The target was a Roadblock/LAMTOR2 domain-containing protein from Chloroflexota.

Target sequence: MVDLKQMLSRFLAIPGVRQAILVGRDGLMIEGMTRDGKEDMDAVGAVTTTSFSTAEALGQEIGRGSAVGLLLEYENGLVSVDPLGDFALMVTLSDNASNIGRVRHLVKASRNEILEALDIA

Starting minibinder sequence: MSDAEIAVKTAKVAVRLRKQDPDLESIKKAIEGVEEQIERFKDDPEALKKLKELLEELKKIYREAAAQ

All structures and binding effects were predicted by computation, and none was measured.

The first mutant carried I6->V in the binder's first helix, where isoleucine rested against target R25 and D26. Modelled in complex with the target, it seemed no different as a binder, and the starting design remained the incumbent, the best design so far. Valine kept both contacts, suggesting that isoleucine's extra carbon added little.

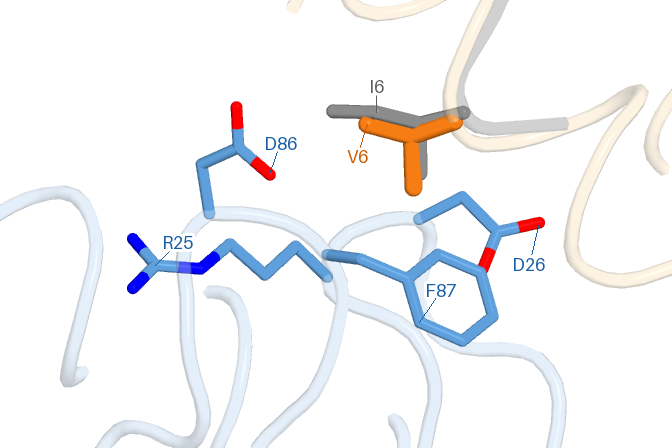
Binder mutation I6->V near target R25, D26 and F87, with the old side chain gray, the new one orange and target residues blue. These views use one predicted model apiece and draw its polar contacts as dashes; the discussion ignores those that don't recur across predictions.

In K9->I/I27->Y, the first-helix lysine had lain against target F87, while the second-helix isoleucine had no lasting target contact. When introduced together, these mutations greatly impaired predicted binding and were dropped. The binder could not be placed reliably on the target. Isoleucine may have lacked lysine's reach, or tyrosine may have disturbed the binder's fold.

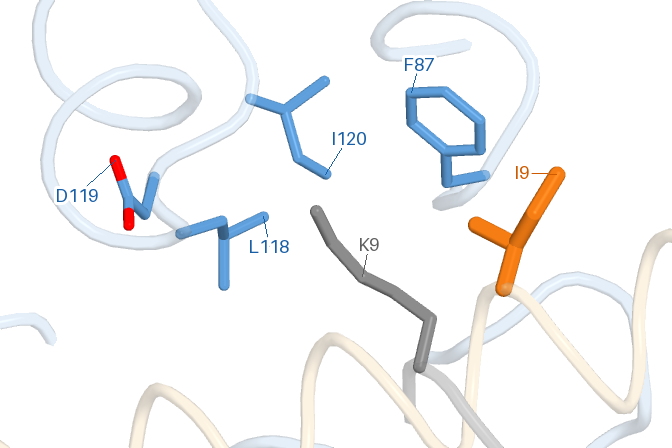
Binder mutation K9->I near target F87, L118, D119 and I120.

I6->W/R18->P changed two first-helix residues, the isoleucine beside target R25 and D26 and an arginine that formed a salt bridge with target E31. With this pair included, the binder was expected to fall far short of the incumbent, which stayed. No dependable complex emerged. Proline removes the charge and tends to break helices, though the bulky tryptophan could also have been responsible.

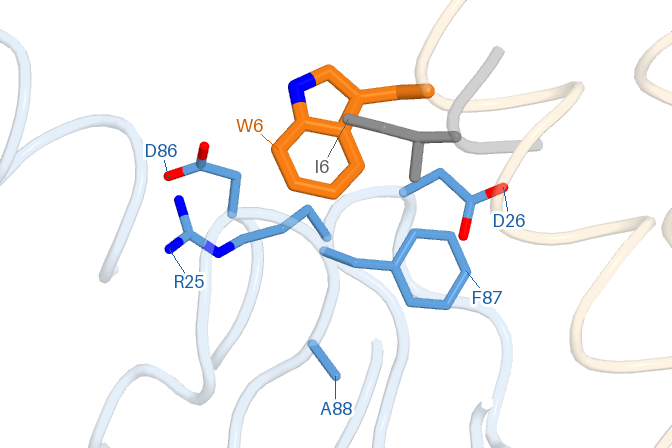
Binder mutation I6->W near target R25, D26, D86 and F87.

Q37->T was evaluated next, replacing a second-helix glutamine that only grazed target D26. This mutant was predicted to bind more strongly and became the incumbent. Threonine also just grazed D26, but binder I6 and V13 gained contact with target F87, binder R16 reached target I120, and binder D21 no longer sat near the like charge of target E31. The benefit was probably indirect, through a small shift in how the binder sat.

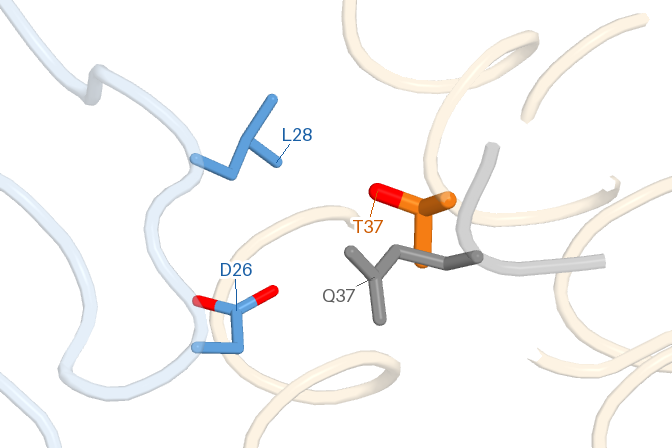
Binder mutation Q37->T near target D26 and L28.

R18->M replaced the arginine that paired with target E31 and, in the incumbent, also hydrogen-bonded to the backbone of target I30. The modelled variant appeared to be a weaker binder and was set aside. Its position on the target was uncertain. Methionine is long but has neither a charge nor a side-chain hydrogen-bond donor, so arginine's polar tip probably mattered.

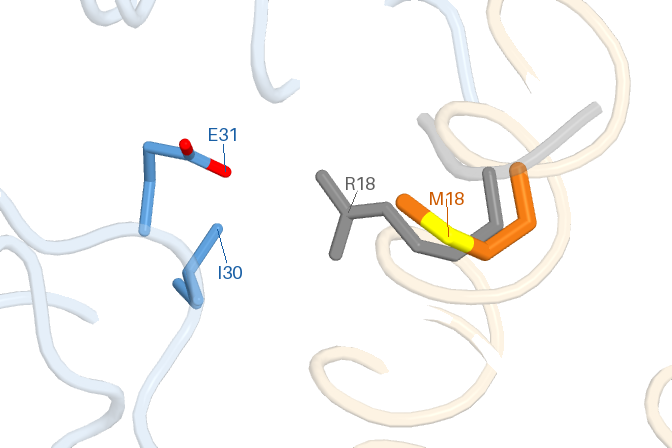
Binder mutation R18->M near target I30 and E31.

V13->A trimmed a first-helix valine nestled against target F87, L118 and A121. Once introduced, it had essentially no effect on predicted binding, and valine was retained. Alanine touched target I30 instead, while binder K9 lost a salt bridge to target D119 and binder R16 lost contact with target A121. The new nonpolar contact may have offset the losses.

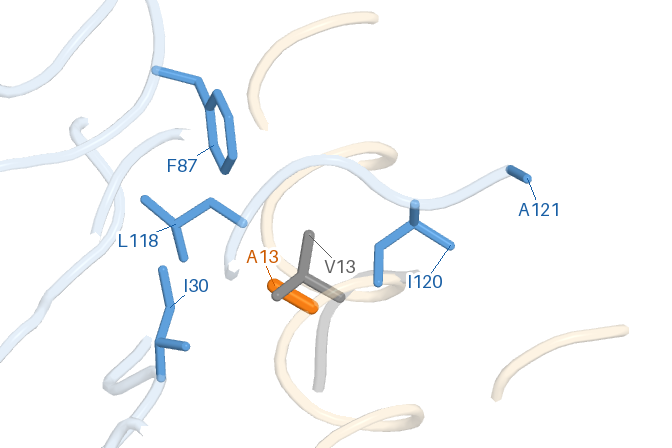
Binder mutation V13->A near target I30, F87, L118 and A121.

A7->K lengthened a first-helix residue that had only brushed target D26. As long as it carried this lysine, the binder was expected to underperform the incumbent, so alanine stayed. Despite the nearby negative charge, no trustworthy binding arrangement was found. There may have been too little room for a long side chain.

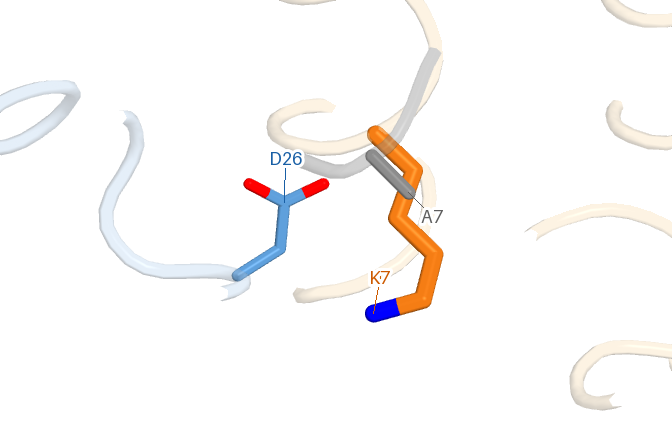
Binder mutation A7->K near target D26.

T10->S removed a methyl group from a first-helix threonine that hydrogen-bonded to target D26 and leaned on target L28 and I30. On evaluation, the mutant was predicted to bind about as strongly as the incumbent, which was kept. Serine preserved the hydrogen bond and touched target L28 and F87, suggesting that the methyl was dispensable.

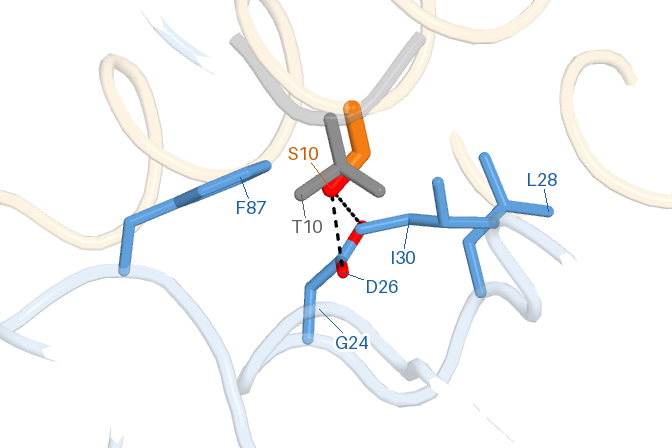
Binder mutation T10->S near target D26, L28, I30 and F87.

S26->T altered a second-helix serine with no consistent partner on the target. In the modelled complex, this variant seemed to bind much as before, and it was not adopted. Threonine found no steady partner either, which probably explained the indifference.

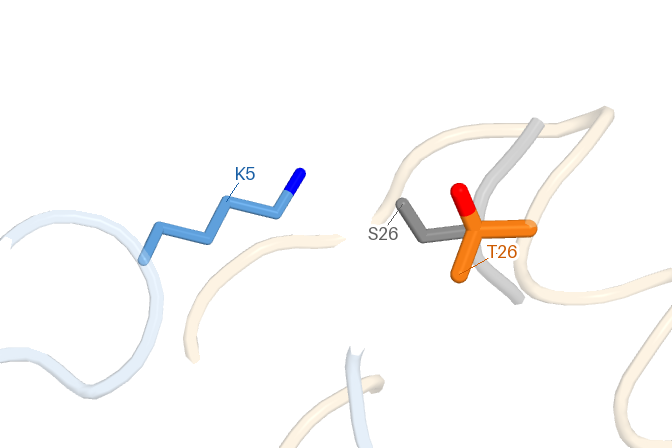
Binder mutation S26->T near target K5.

A30->V enlarged a second-helix alanine that likewise lacked a steady target contact. When introduced into the binder, it greatly improved predicted binding, and the mutant became the incumbent. Valine made only glancing contact with target L28, and binder T10 lost its hydrogen bond to target D26. These contacts did not explain so large a gain, although valine might have improved packing between the binder's helices.

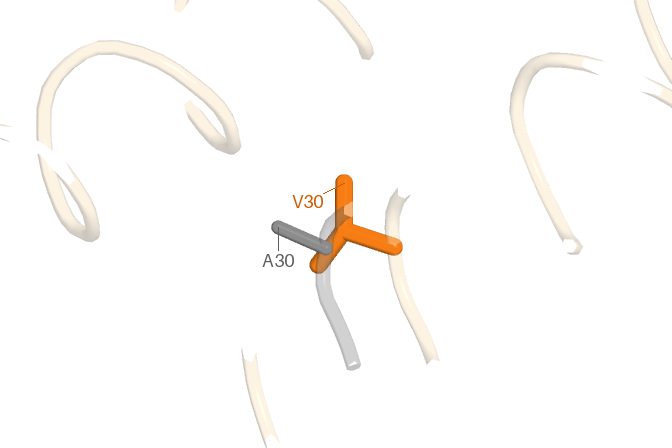
Binder mutation A30->V in close-up.

R16->V/G33->T changed a first-helix arginine that hydrogen-bonded to the backbone of target A117 and touched target I120, along with a second-helix glycine that skimmed target L28. With both included, the binder was expected to trail the incumbent, and neither was kept. Valine retained the I120 contact without the hydrogen bond, and threonine settled against L28. Binder T10 exchanged target L28 and I30 for D26 and F87, and binder R40 lost a salt bridge to target D26. Lost polar contacts may have outweighed the new packing, but neither mutation was tested alone.

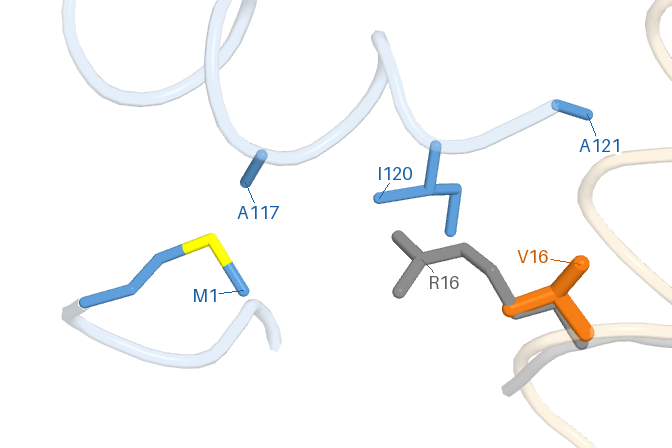
Binder mutation R16->V near target A117, I120 and A121.

Next came V13->Y/R40->L, replacing the valine against target F87 and L118 and the second-helix arginine paired with target D26. This mutant was predicted to bind far more weakly than the incumbent and was discarded. It had no well-defined placement. Tyrosine may have overfilled the nonpolar patch, and leucine could not have supplied the salt bridge.

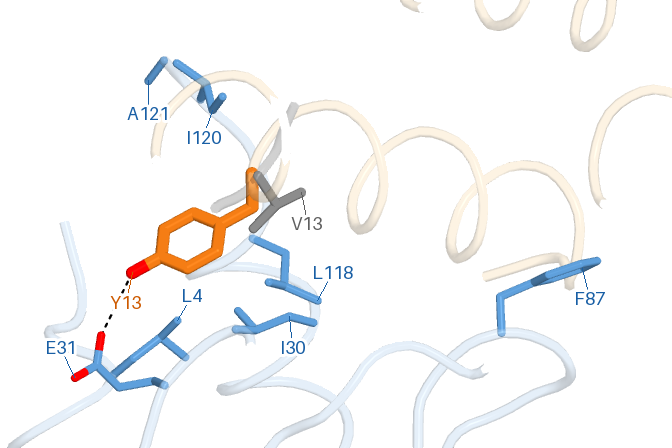
Binder mutation V13->Y near target I30, F87, L118 and I120.

K9->H/D21->Y replaced a lysine that lay along target F87 and paired with target D119, and a loop aspartate that paired with target K5. Modelled with the target, the variant seemed a far weaker binder, so the incumbent stood. Histidine touched target F87 and I120 and hydrogen-bonded to the backbone of target L118, while tyrosine scarcely reached target D3. Both salt bridges were gone, and the new contacts apparently did not compensate.

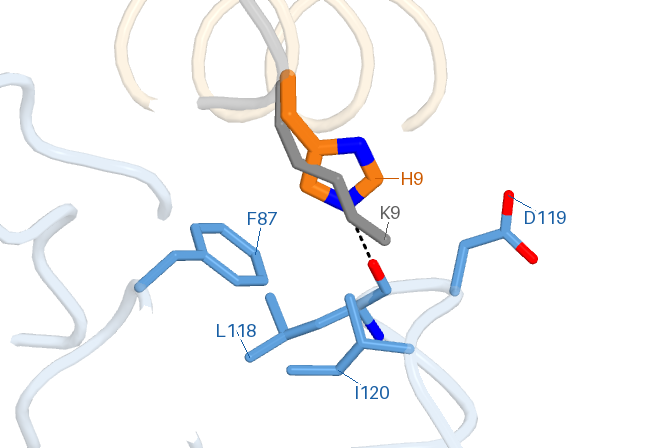
Binder mutation K9->H near target F87, L118, D119 and I120.

K12->M/L17->A changed two first-helix residues, a lysine without a regular target contact and a leucine resting on target L4 and I30. Introduced together, they improved predicted binding, and both passed into the new incumbent. Methionine lay against target I120, while alanine only brushed target I30 and E31. Binder R16 traded its I120 contact for a hydrogen bond to the backbone of target D119. Flexible, nonpolar methionine plausibly suited I120, but the credit could not be assigned to either mutation.

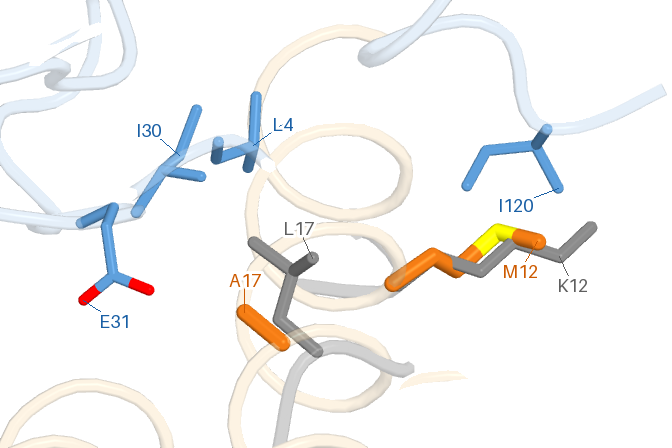
Binder mutations K12->M/L17->A near target L4, I30, E31 and I120.

K29->E reversed the charge of a second-helix lysine that formed a salt bridge with target D42. With glutamate included, the binder was expected to track the incumbent closely, and lysine stayed. Two negative charges now sat near each other, so the contacts did not explain the tolerance. Perhaps surrounding water softened their repulsion.

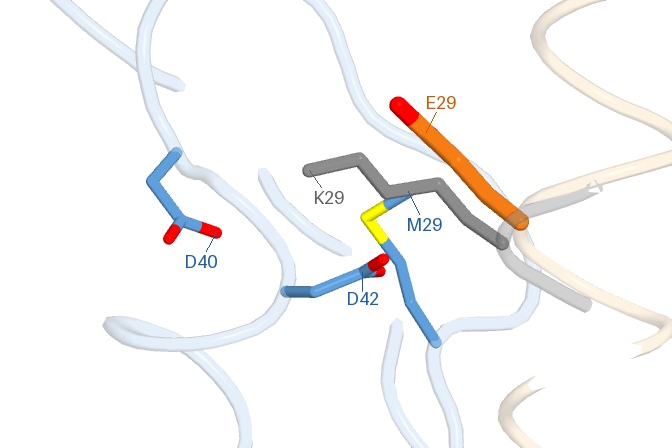
Binder mutation K29->E near target M29, D40 and D42.

A11->W was evaluated at a first-helix alanine in marginal contact with target L28. This mutant was predicted to bind far more weakly than the incumbent and was rejected. Tryptophan pressed against L28, but binder M1 lost contact with target D86, and binder K29 and R40 lost their salt bridges to target D42 and D26. The large ring may have wedged the partners apart.

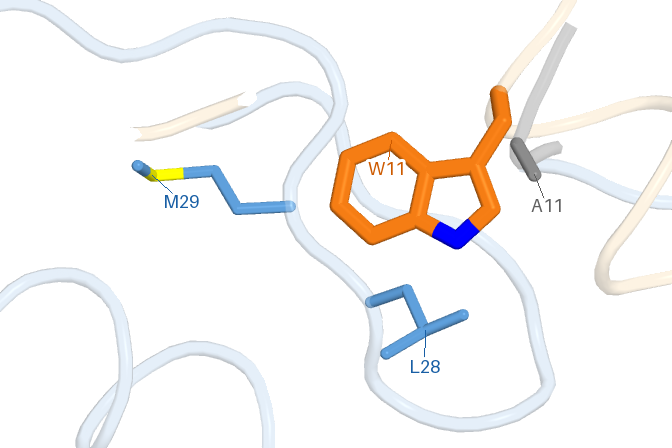
Binder mutation A11->W near target L28 and M29.

The best design overall carried K12->M/L17->A/A30->V/Q37->T. It was predicted to bind far better than the starting design, and its interface was modelled with confidence.

Final sequence: MSDAEIAVKTAMVAVRARKQDPDLESIKKVIEGVEETIERFKDDPEALKKLKELLEELKKIYREAAAQ

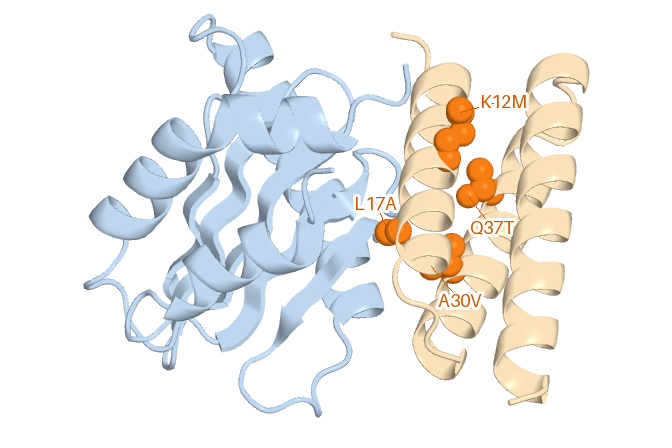
The final complex, with the target pale blue, the binder pale orange and the side chains that differ from the start as orange spheres.

For this target, the predictions favored a first helix that laid modestly sized side chains on a nonpolar surface. Binder I6, T10, M12 and V13 together covered target L28, I30, F87, L118 and I120, and smaller residues were tolerated individually at binder positions 6, 10 and 13. Methionine at 12 was favored in combination with alanine at 17. On the second helix, the small, branched V30 and T37 each helped despite little direct contact.

Around this core, the favored design kept charged side chains: binder R18 for target E31 and the I30 backbone, binder R16 for the backbone of target A117 and D119, binder D21 for target K5, binder R40 for target D26, and binder K9 along target F87. Of these, only R18 was shown to matter by a single mutation, while the charge at binder position 29 seemed unimportant. The predictions argued against removing the arginine at 18, placing long or bulky residues at binder positions 7 and 11 and, less certainly, adding large aromatic rings at 6 and 13.